Engineer: The target is a bacterial XRE family transcriptional regulator: MGNKYTVPLNVGAIRESCFRPADKWTPPTGDELRYLLENVLNLSQEGLARHVGVNGRTVRRWVNGESDIAYSVWCILCIDAGLPPIWK

The starting antibody Fv, numbered sequentially along each chain, is: VH: QVHLVQSGAEVKKPGASVKVSCKASGYDFTVYQAHWVRQAPGQRLEWMGWIFVRLGSARYSQKFQDRVTITRDTSASTAYMELSSLRSEDTAVYYCALQGLGYDVGGLAIWGQGTMVTVSS VL: DIVMTQSPDSLAVSLGERATINCKSSQNLRYGNSENIFLAWYQQKPGQPPKLLFYWASTRASGVPDRFSGSGSGTDFTLTISSLQAEDVAVYYCHQYVTPTRTFGGGTKVEIK

Folding the sequences together gives this model.
Amino acid sequence: MGNKYTVPLNVGAIRESCFRPADKWTPPTGDELRYLLENVLNLSQEGLARHVGVNGRTVRRWVNGESDIAYSVWCILCIDAGLPPIWK
Amino acid sequence: QVHLVQSGAEVKKPGASVKVSCKASGYDFTVYQAHWVRQAPGQRLEWMGWIFVRLGSARYSQKFQDRVTITRDTSASTAYMELSSLRSEDTAVYYCALQGLGYDVGGLAIWGQGTMVTVSS
Amino acid sequence: DIVMTQSPDSLAVSLGERATINCKSSQNLRYGNSENIFLAWYQQKPGQPPKLLFYWASTRASGVPDRFSGSGSGTDFTLTISSLQAEDVAVYYCHQYVTPTRTFGGGTKVEIK
């Protein structure tokens, strides 16, 4: 039995509970999302908006903590960051 | 284990450009941030910038942003740093280093051997 | 950019004695509500690339001898060598990775007295 749930991402600013299957998932805070975008992916808010097909206002609300990022969008970002699928 | 091998020493004239390569082996290169750090003889380490290998997005030190370009070729498992408009004060050893994507390791855990770039007339 | 200031610039210590290296940041090195401190220490011997000693301020990297310790909080950080050995002669650097633009301290050269 391999250690397939070991997260290979340096995510020291993001709680481990953000990397769980949907039924045990904690939505990242705006700060945690900003960390992933800026310190891991180097992806601007407008870049994220284009990447996942939402308007820029939606992304700004996620980053400001005004609403939670959708689990499916977060999963896409985790794959982009080189993590194994967190939904498994 | 990931292993980094950099291109060989370079001698350049002022005004020229240099492109240093950093080839990774032994692991999936795309899960790393590749950083470039230089060190002039007897001087401190100086961070130049990084690229997230999977997306190819790069960020640069404000000091170097007008002259440095960091790129990668994922099929060759290689990162590149190009510094243009060289001056004598750019004489330094240029290192690539990887910041890994794991919960338990921060900082720059894996370093290349360094590439000496000498700028002289 | 976050300024990282090391002191002293150089340090001469007798074999077996304690060496203490200080690093001060211009800003706190925590991010959001994380308890992690985004500070690393490196050792660089002549002619070699730097070697990671500590990350998260106090977490020892693999293969680093027990005589080394990292500590600190807020903006003040310390690397300590409890009993200096000959192989510890090197330049030591602190490094912040809390912001996308990384910065190193100026280095502290440790020599045998």
């Amino acid at each position: 039995m391999g250690n397939k749930y070991t997260v290979p991402l340096n995510v020291g600013a993001i709680r481990e509970s953000c990397f769980r299957p949907a039924d045990k998932w904690t939505p990242p805070t705006g700060d945690e999302l900003r960390y992933l975008l800026e310190n891991v992916l180097n992806l601007s808010q407008e870049g994220l908006a284009r990447h996942v097909g939402v308007n820029g206002r939606t992304v700004r609300r996620w980053v400001n903590g005004e609403s939670d990022i959708a689990y499916s969008v977060w999963c896409i970002l985790c794959i982009d960051a080189g993590l194994p699928p967190i939904w498994k | 284990q990931v292993h980094l091998v950099q291109s060989g020493a370079e001698v350049k004239k002022p005004g020229a450009s240099v492109k240093v390569s950093c080839k990774a082996s032994g692991y999936d290169f795309t899960v790393y941030q590749a950083h470039w750090v230089r060190q002039a003889p007897g001087q401190r380490l100086e961070w130049m910038g990084w690229i997230f290998v999977r997306l190819g997005s790069a960020r640069y030190s404000q000091k170097f942003q007008d002259r440095v370009t960091i790129t990668r070729d994922t099929s060759a498992s290689t990162a590149y740093m190009e510094l243009s408009s060289l001056r004598s004060e750019d004489t330094a050893v240029y290192y690539c280093a990887l910041q890994g994507l794991g919960y338990d390791v921060g900082g720059l855990a894996i370093w290349g051997q360094g590439t000496m770039v000498t700028v002289s007339s | 950019d976050i300024v990282m200031t090391q002191s002293p610039d150089s340090l001469a210590v007798s074999l077996g004695e304690r060496a203490t290296i200080n690093c001060k940041s211009s800003q706190n090195l925590r991010y959001g509500n994380s308890e992690n401190i985004f500070l690393a220490w490196y050792q660089q011997k002549p002619g070699q690339p730097p070697k990671l000693l500590f990350y998260w301020a106090s977490t020892r990297a693999s293969g680093v001898p027990d005589r080394f310790s990292g500590s600190g909080s807020g903006t003040d950080f310390t690397l300590t060598i409890s009993s200096l050995q000959a192989e510890d002669v090197a330049v030591y650097y602190c490094h912040q990775y809390v912001t996308p633009t990384r910065t190193f301290g100026g280095g502290t050269k440790v020599e045998i007295k």

Analyst: All structures and binding effects here are computed predictions rather than measurements.

Engineer: What does light Phe38 to Met do?

Analyst: The mutant is predicted to bind more weakly. In CDR-L1, Phe38 rests against target Gly12, Ala13 and Tyr35. Met no longer reaches Tyr35, and light Tyr31 loses its hydrogen bond to that residue's backbone. Heavy Gln33 gains one to the target Val40 backbone, but a ring seems to fit this patch better.

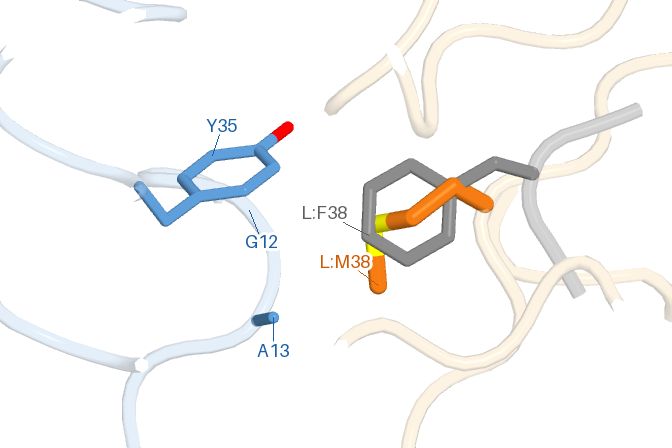
Light Phe38 to Met beside Gly12, Ala13 and Tyr35, with the old side chain gray, the new one orange and target residues blue. Only one of the repeated predictions is pictured each time, with dashes for its possible hydrogen bonds; the text counts only contacts that most of the models share.

Engineer: And light Tyr31 to His, in the same loop?

Analyst: Predicted affinity is far lower. Tyr31 lies against target Ala13, Asp31 and Tyr35, besides making that backbone bond. The shorter His may be unable to do both jobs, though the mutant's placement is too uncertain to tell.

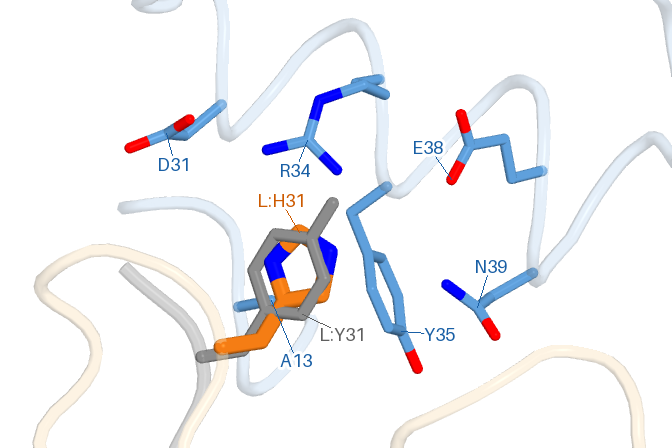
Light Tyr31 to His near target Ala13, Asp31 and Tyr35.

Engineer: What about heavy Leu101 to Tyr and Tyr103 to Phe, with light Tyr31 to Arg and Tyr97 to Asn?

Analyst: It ranks far lower, with no reliable binding geometry. Originally, heavy Leu101 contacts target Ala81, heavy Tyr103 covers Val7, Val11 and Phe19, and light Tyr97 grazes Asn39. Losing light Tyr31 again is a plausible cause, but the substitutions cannot be separated.

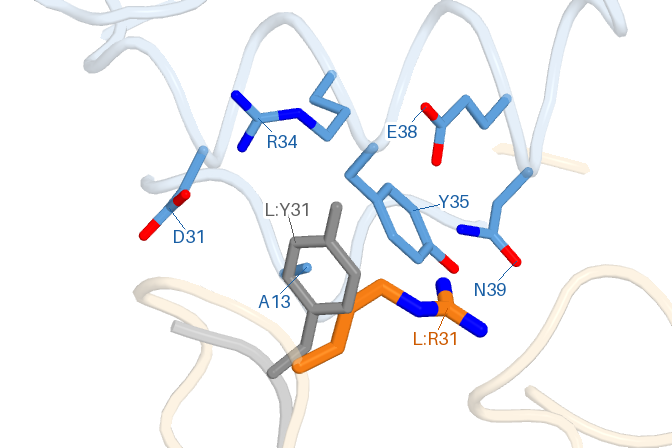
Light Tyr31 to Arg, laid onto the earlier pose, near target Ala13, Asp31 and Tyr35.

Engineer: How does heavy Gly102 to Phe fare?

Analyst: It is predicted to bind more tightly and becomes the best design so far. This CDR-H3 glycine only skims target Pro8, Asn10 and Val11, whereas Phe settles against Val11, Phe19, Val40, Ala81 and Leu83. Burying a ring among these nonpolar residues probably explains the gain. Contacts also shift in CDR-H2, where heavy Arg54 adds a hydrogen bond to the target Ile79 backbone and heavy Ser57 loses its bond to Asn42.

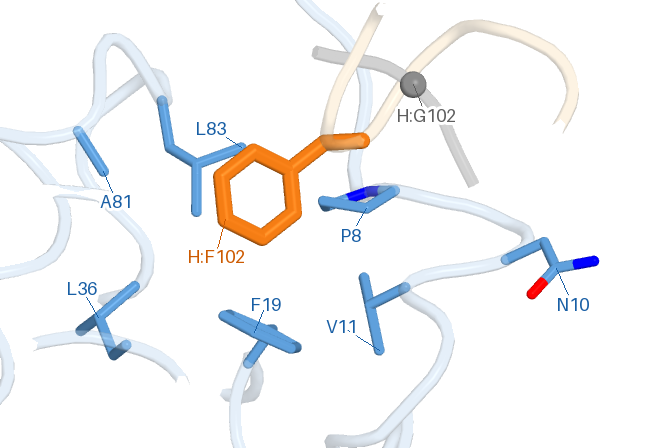
Heavy Gly102 to Phe among target Val11, Phe19, Ala81 and Leu83.

Engineer: On that background, what of heavy Val31 to Gly, Phe52 to Asn and Arg54 to Asn, plus light Asn33 to Asp?

Analyst: This mutant ranks higher, and all four substitutions carry forward. Heavy Asn52 trades the ring's packing on target Leu41 and Ala81 for a hydrogen bond to the Val40 backbone. Heavy Asn54 keeps arginine's bonds to the target Ile79 and Asp80 backbone. Heavy position 31 stays marginal, and light position 33 has no lasting contact either way. Short amides may suit this exposed backbone, but no single substitution can take the credit.

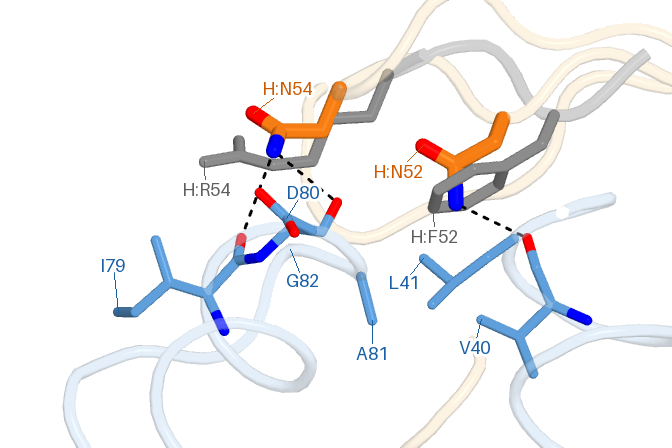
Heavy Arg54 to Asn and Phe52 to Asn near target Val40, Leu41, Ile79, Asp80 and Ala81.

Engineer: What happens with heavy Gln33 to Leu?

Analyst: Predicted affinity is essentially unchanged, so Gln stays. Its hydrogen bond from CDR-H1 to the target Asn39 backbone disappears, and Leu only brushes Asn39 and Val40. Bonds gained from heavy Asn52 to the target Ala81 backbone and from light Arg102 to Asn39 may compensate.

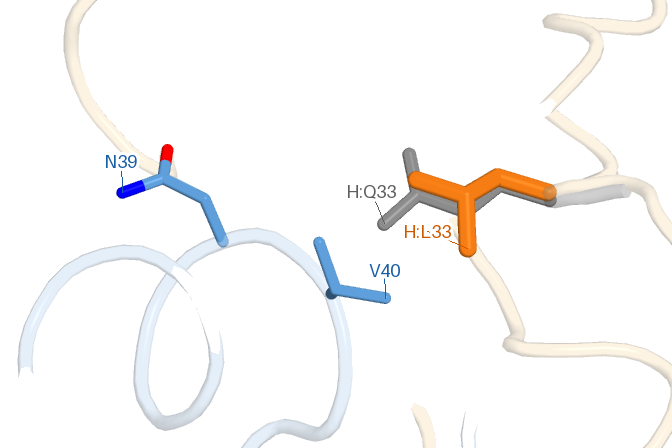
Heavy Gln33 to Leu beside target Asn39 and Val40.

Engineer: And heavy Leu55 to Ala?

Analyst: Predicted affinity is higher, making this the best design so far. Leu presses on target Leu41 and Asp80, which Ala hardly reaches, while heavy Asn52 gains a hydrogen bond to the target Ala81 backbone. Less bulk may let CDR-H2 sit better against the target.

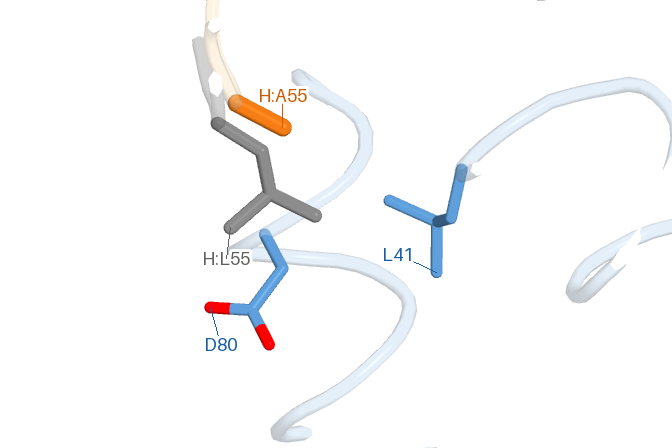
Heavy Leu55 to Ala beside target Leu41 and Asp80.

Engineer: What does heavy Tyr103 to Gly change?

Analyst: The mutant ranks about level, and Tyr is retained. Despite its packing in the starting design, the ring now only grazes target Pro8 and Asn10. Gly skims those and Leu9, so there seems little to lose.

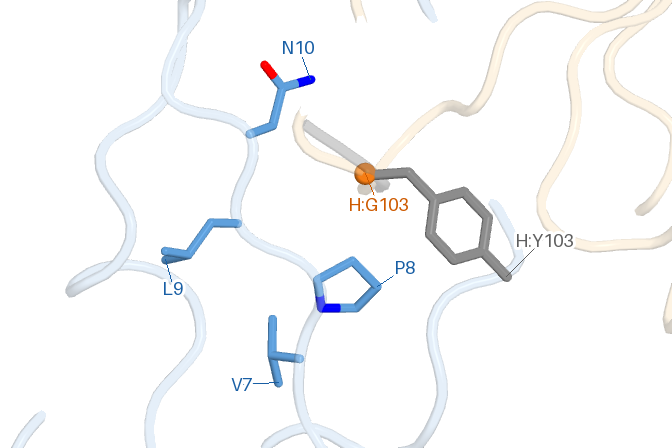
Heavy Tyr103 to Gly near target Pro8, Leu9 and Asn10.

Engineer: How about heavy Gln33 to Tyr with light Gly32 to Val, Asp33 to Tyr and Thr99 to Asp?

Analyst: It is predicted to bind far more weakly, and its position on the target is unresolved. Beforehand, heavy Gln33 bonds to the target Asn39 backbone, light Gly32 and Thr99 just reach target Asp31 and Asn39 respectively, and light Asp33 makes no stable contact. Added bulk could crowd the interface, but the responsible substitution is unknown.

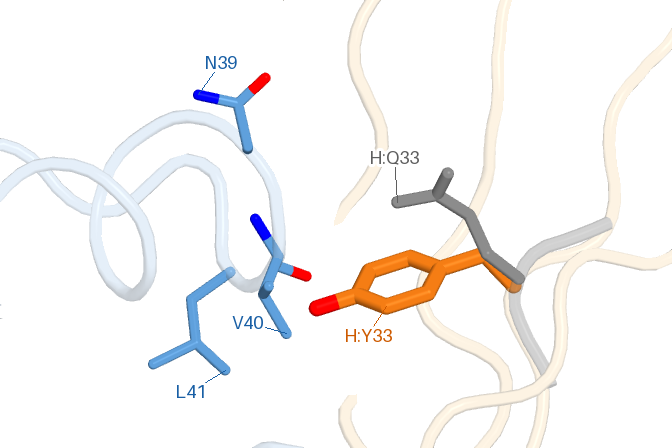
Heavy Gln33 to Tyr, laid onto the earlier pose, near target Asn39, Val40 and Leu41.

Engineer: And heavy Tyr103 to Phe alone?

Analyst: Predicted affinity holds about steady, so it is not adopted. Faint contact with target Pro8 and Asn10 gives way to faint contact with Val7. Neither hydroxyl nor ring appears important in this background.

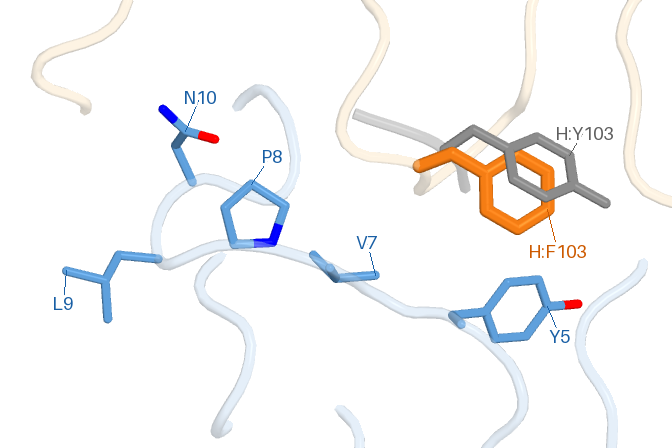
Heavy Tyr103 to Phe near target Val7, Pro8 and Asn10.

Engineer: What about heavy Ala55 to Glu?

Analyst: That ranks lower, and Ala remains. Glu restores packing on target Leu41 and Asp80, but brings a negative charge near an aspartate. Since uncharged Leu also trails Ala, size probably matters alongside any repulsion.

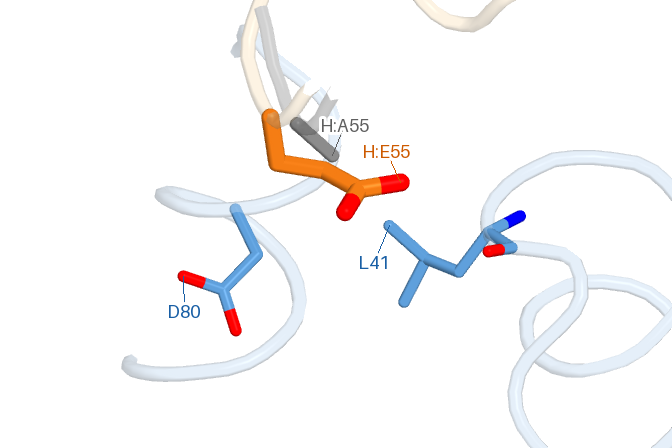
Heavy Ala55 to Glu beside target Leu41 and Asp80.

Engineer: How does light Asn36 to Gly compare?

Analyst: It ranks much the same, leaving Asn in place. The hydrogen bond to the target Gly12 backbone goes, and Gly merely brushes Asn10 and Val11. That bond seems dispensable, perhaps because light Ser34 also engages target Gly12.

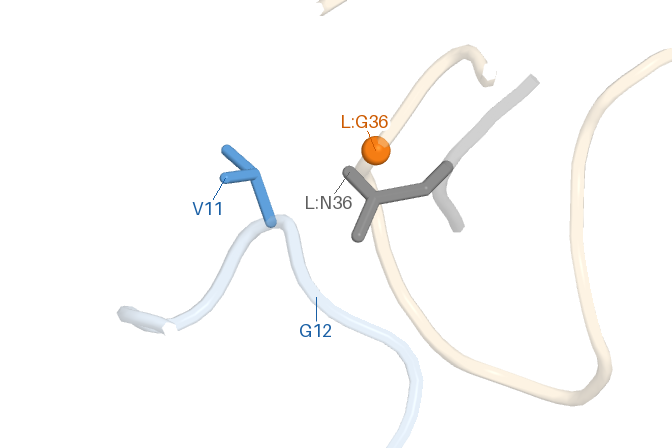
Light Asn36 to Gly near target Val11 and Gly12.

Engineer: And light Trp56 to Tyr, in CDR-L2?

Analyst: There is no clear change in predicted affinity, so Trp is kept. Trp rests on target Gly12, while Tyr bonds to the Asn10 and Gly12 backbone and contacts Val11. Light Phe38 meanwhile loses its packing on target Tyr35, which may cancel those gains.

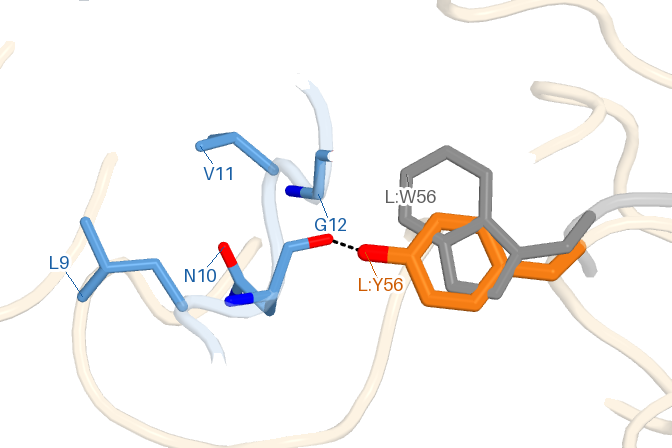
Light Trp56 to Tyr beside target Asn10, Val11 and Gly12.

Engineer: What does light Asp33 to Leu do?

Analyst: The ranking hardly moves, and Asp stays. Neither side chain has a persistent target contact, which probably explains why swapping charge for a nonpolar group matters so little.

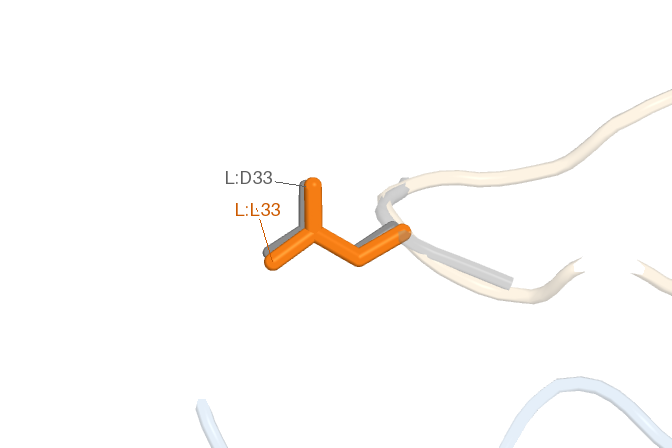
Light Asp33 to Leu, with no target residue close enough to draw.

Engineer: And heavy Asn54 to Phe?

Analyst: Predicted affinity is far lower. Phe lies against target Asp80 and Gly82 but cannot make the side-chain hydrogen bonds that Asn and Arg offer the Ile79 and Asp80 backbone. Heavy Phe102 gains packing on target Leu36 and Val40, apparently too little to compensate.

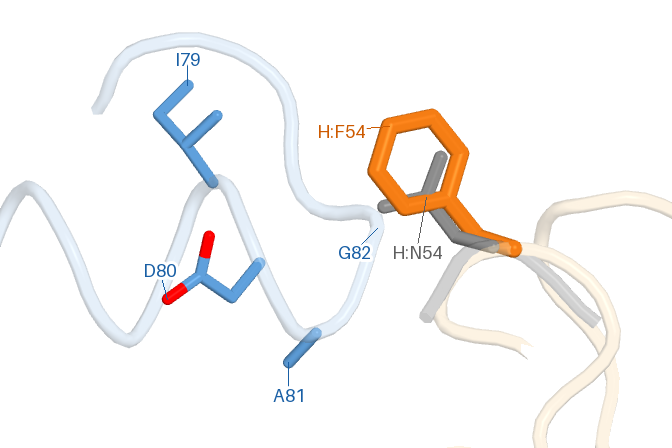
Heavy Asn54 to Phe near target Ile79, Asp80 and Gly82.

Engineer: Which design is best overall?

Analyst: The one reached with heavy Leu55 to Ala. It also carries heavy Gly31, Asn52, Asn54 and Phe102, and light Asp33. It ranks far higher than the start, with a confidently predicted interface.

Its sequence is: VH: QVHLVQSGAEVKKPGASVKVSCKASGYDFTGYQAHWVRQAPGQRLEWMGWINVNAGSARYSQKFQDRVTITRDTSASTAYMELSSLRSEDTAVYYCALQGLFYDVGGLAIWGQGTMVTVSS VL: DIVMTQSPDSLAVSLGERATINCKSSQNLRYGDSENIFLAWYQQKPGQPPKLLFYWASTRASGVPDRFSGSGSGTDFTLTISSLQAEDVAVYYCHQYVTPTRTFGGGTKVEIK

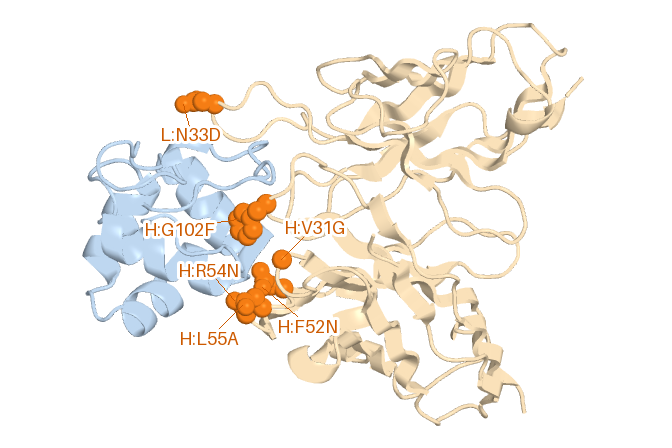
The final complex, with the target pale blue, the binder pale orange and side chains that differ from the start as orange spheres.

Engineer: So what does this target want from a binder?

Analyst: The predictions favor an aromatic ring at heavy 102, against target Phe19, Ala81, Gly82 and Leu83, and light Tyr31 and Phe38 around target Ala13 and Tyr35. In CDR-H2, they favor a hydrogen-bond donor at heavy 54 for the target Ile79 and Asp80 backbone, and a small residue at heavy 55. Heavy Asn52 bonds to the target Val40 and Ala81 backbone, though its benefit is not isolated. Heavy Trp50 and light Pro100 flank target Asn39 but are untested.

Heavy 33 and 103 and light 33, 36 and 56 tolerate the single substitutions tried, without gain. The predictions argue against replacing light Tyr31 or Phe38, putting Phe at heavy 54, or placing a larger or acidic side chain at heavy 55.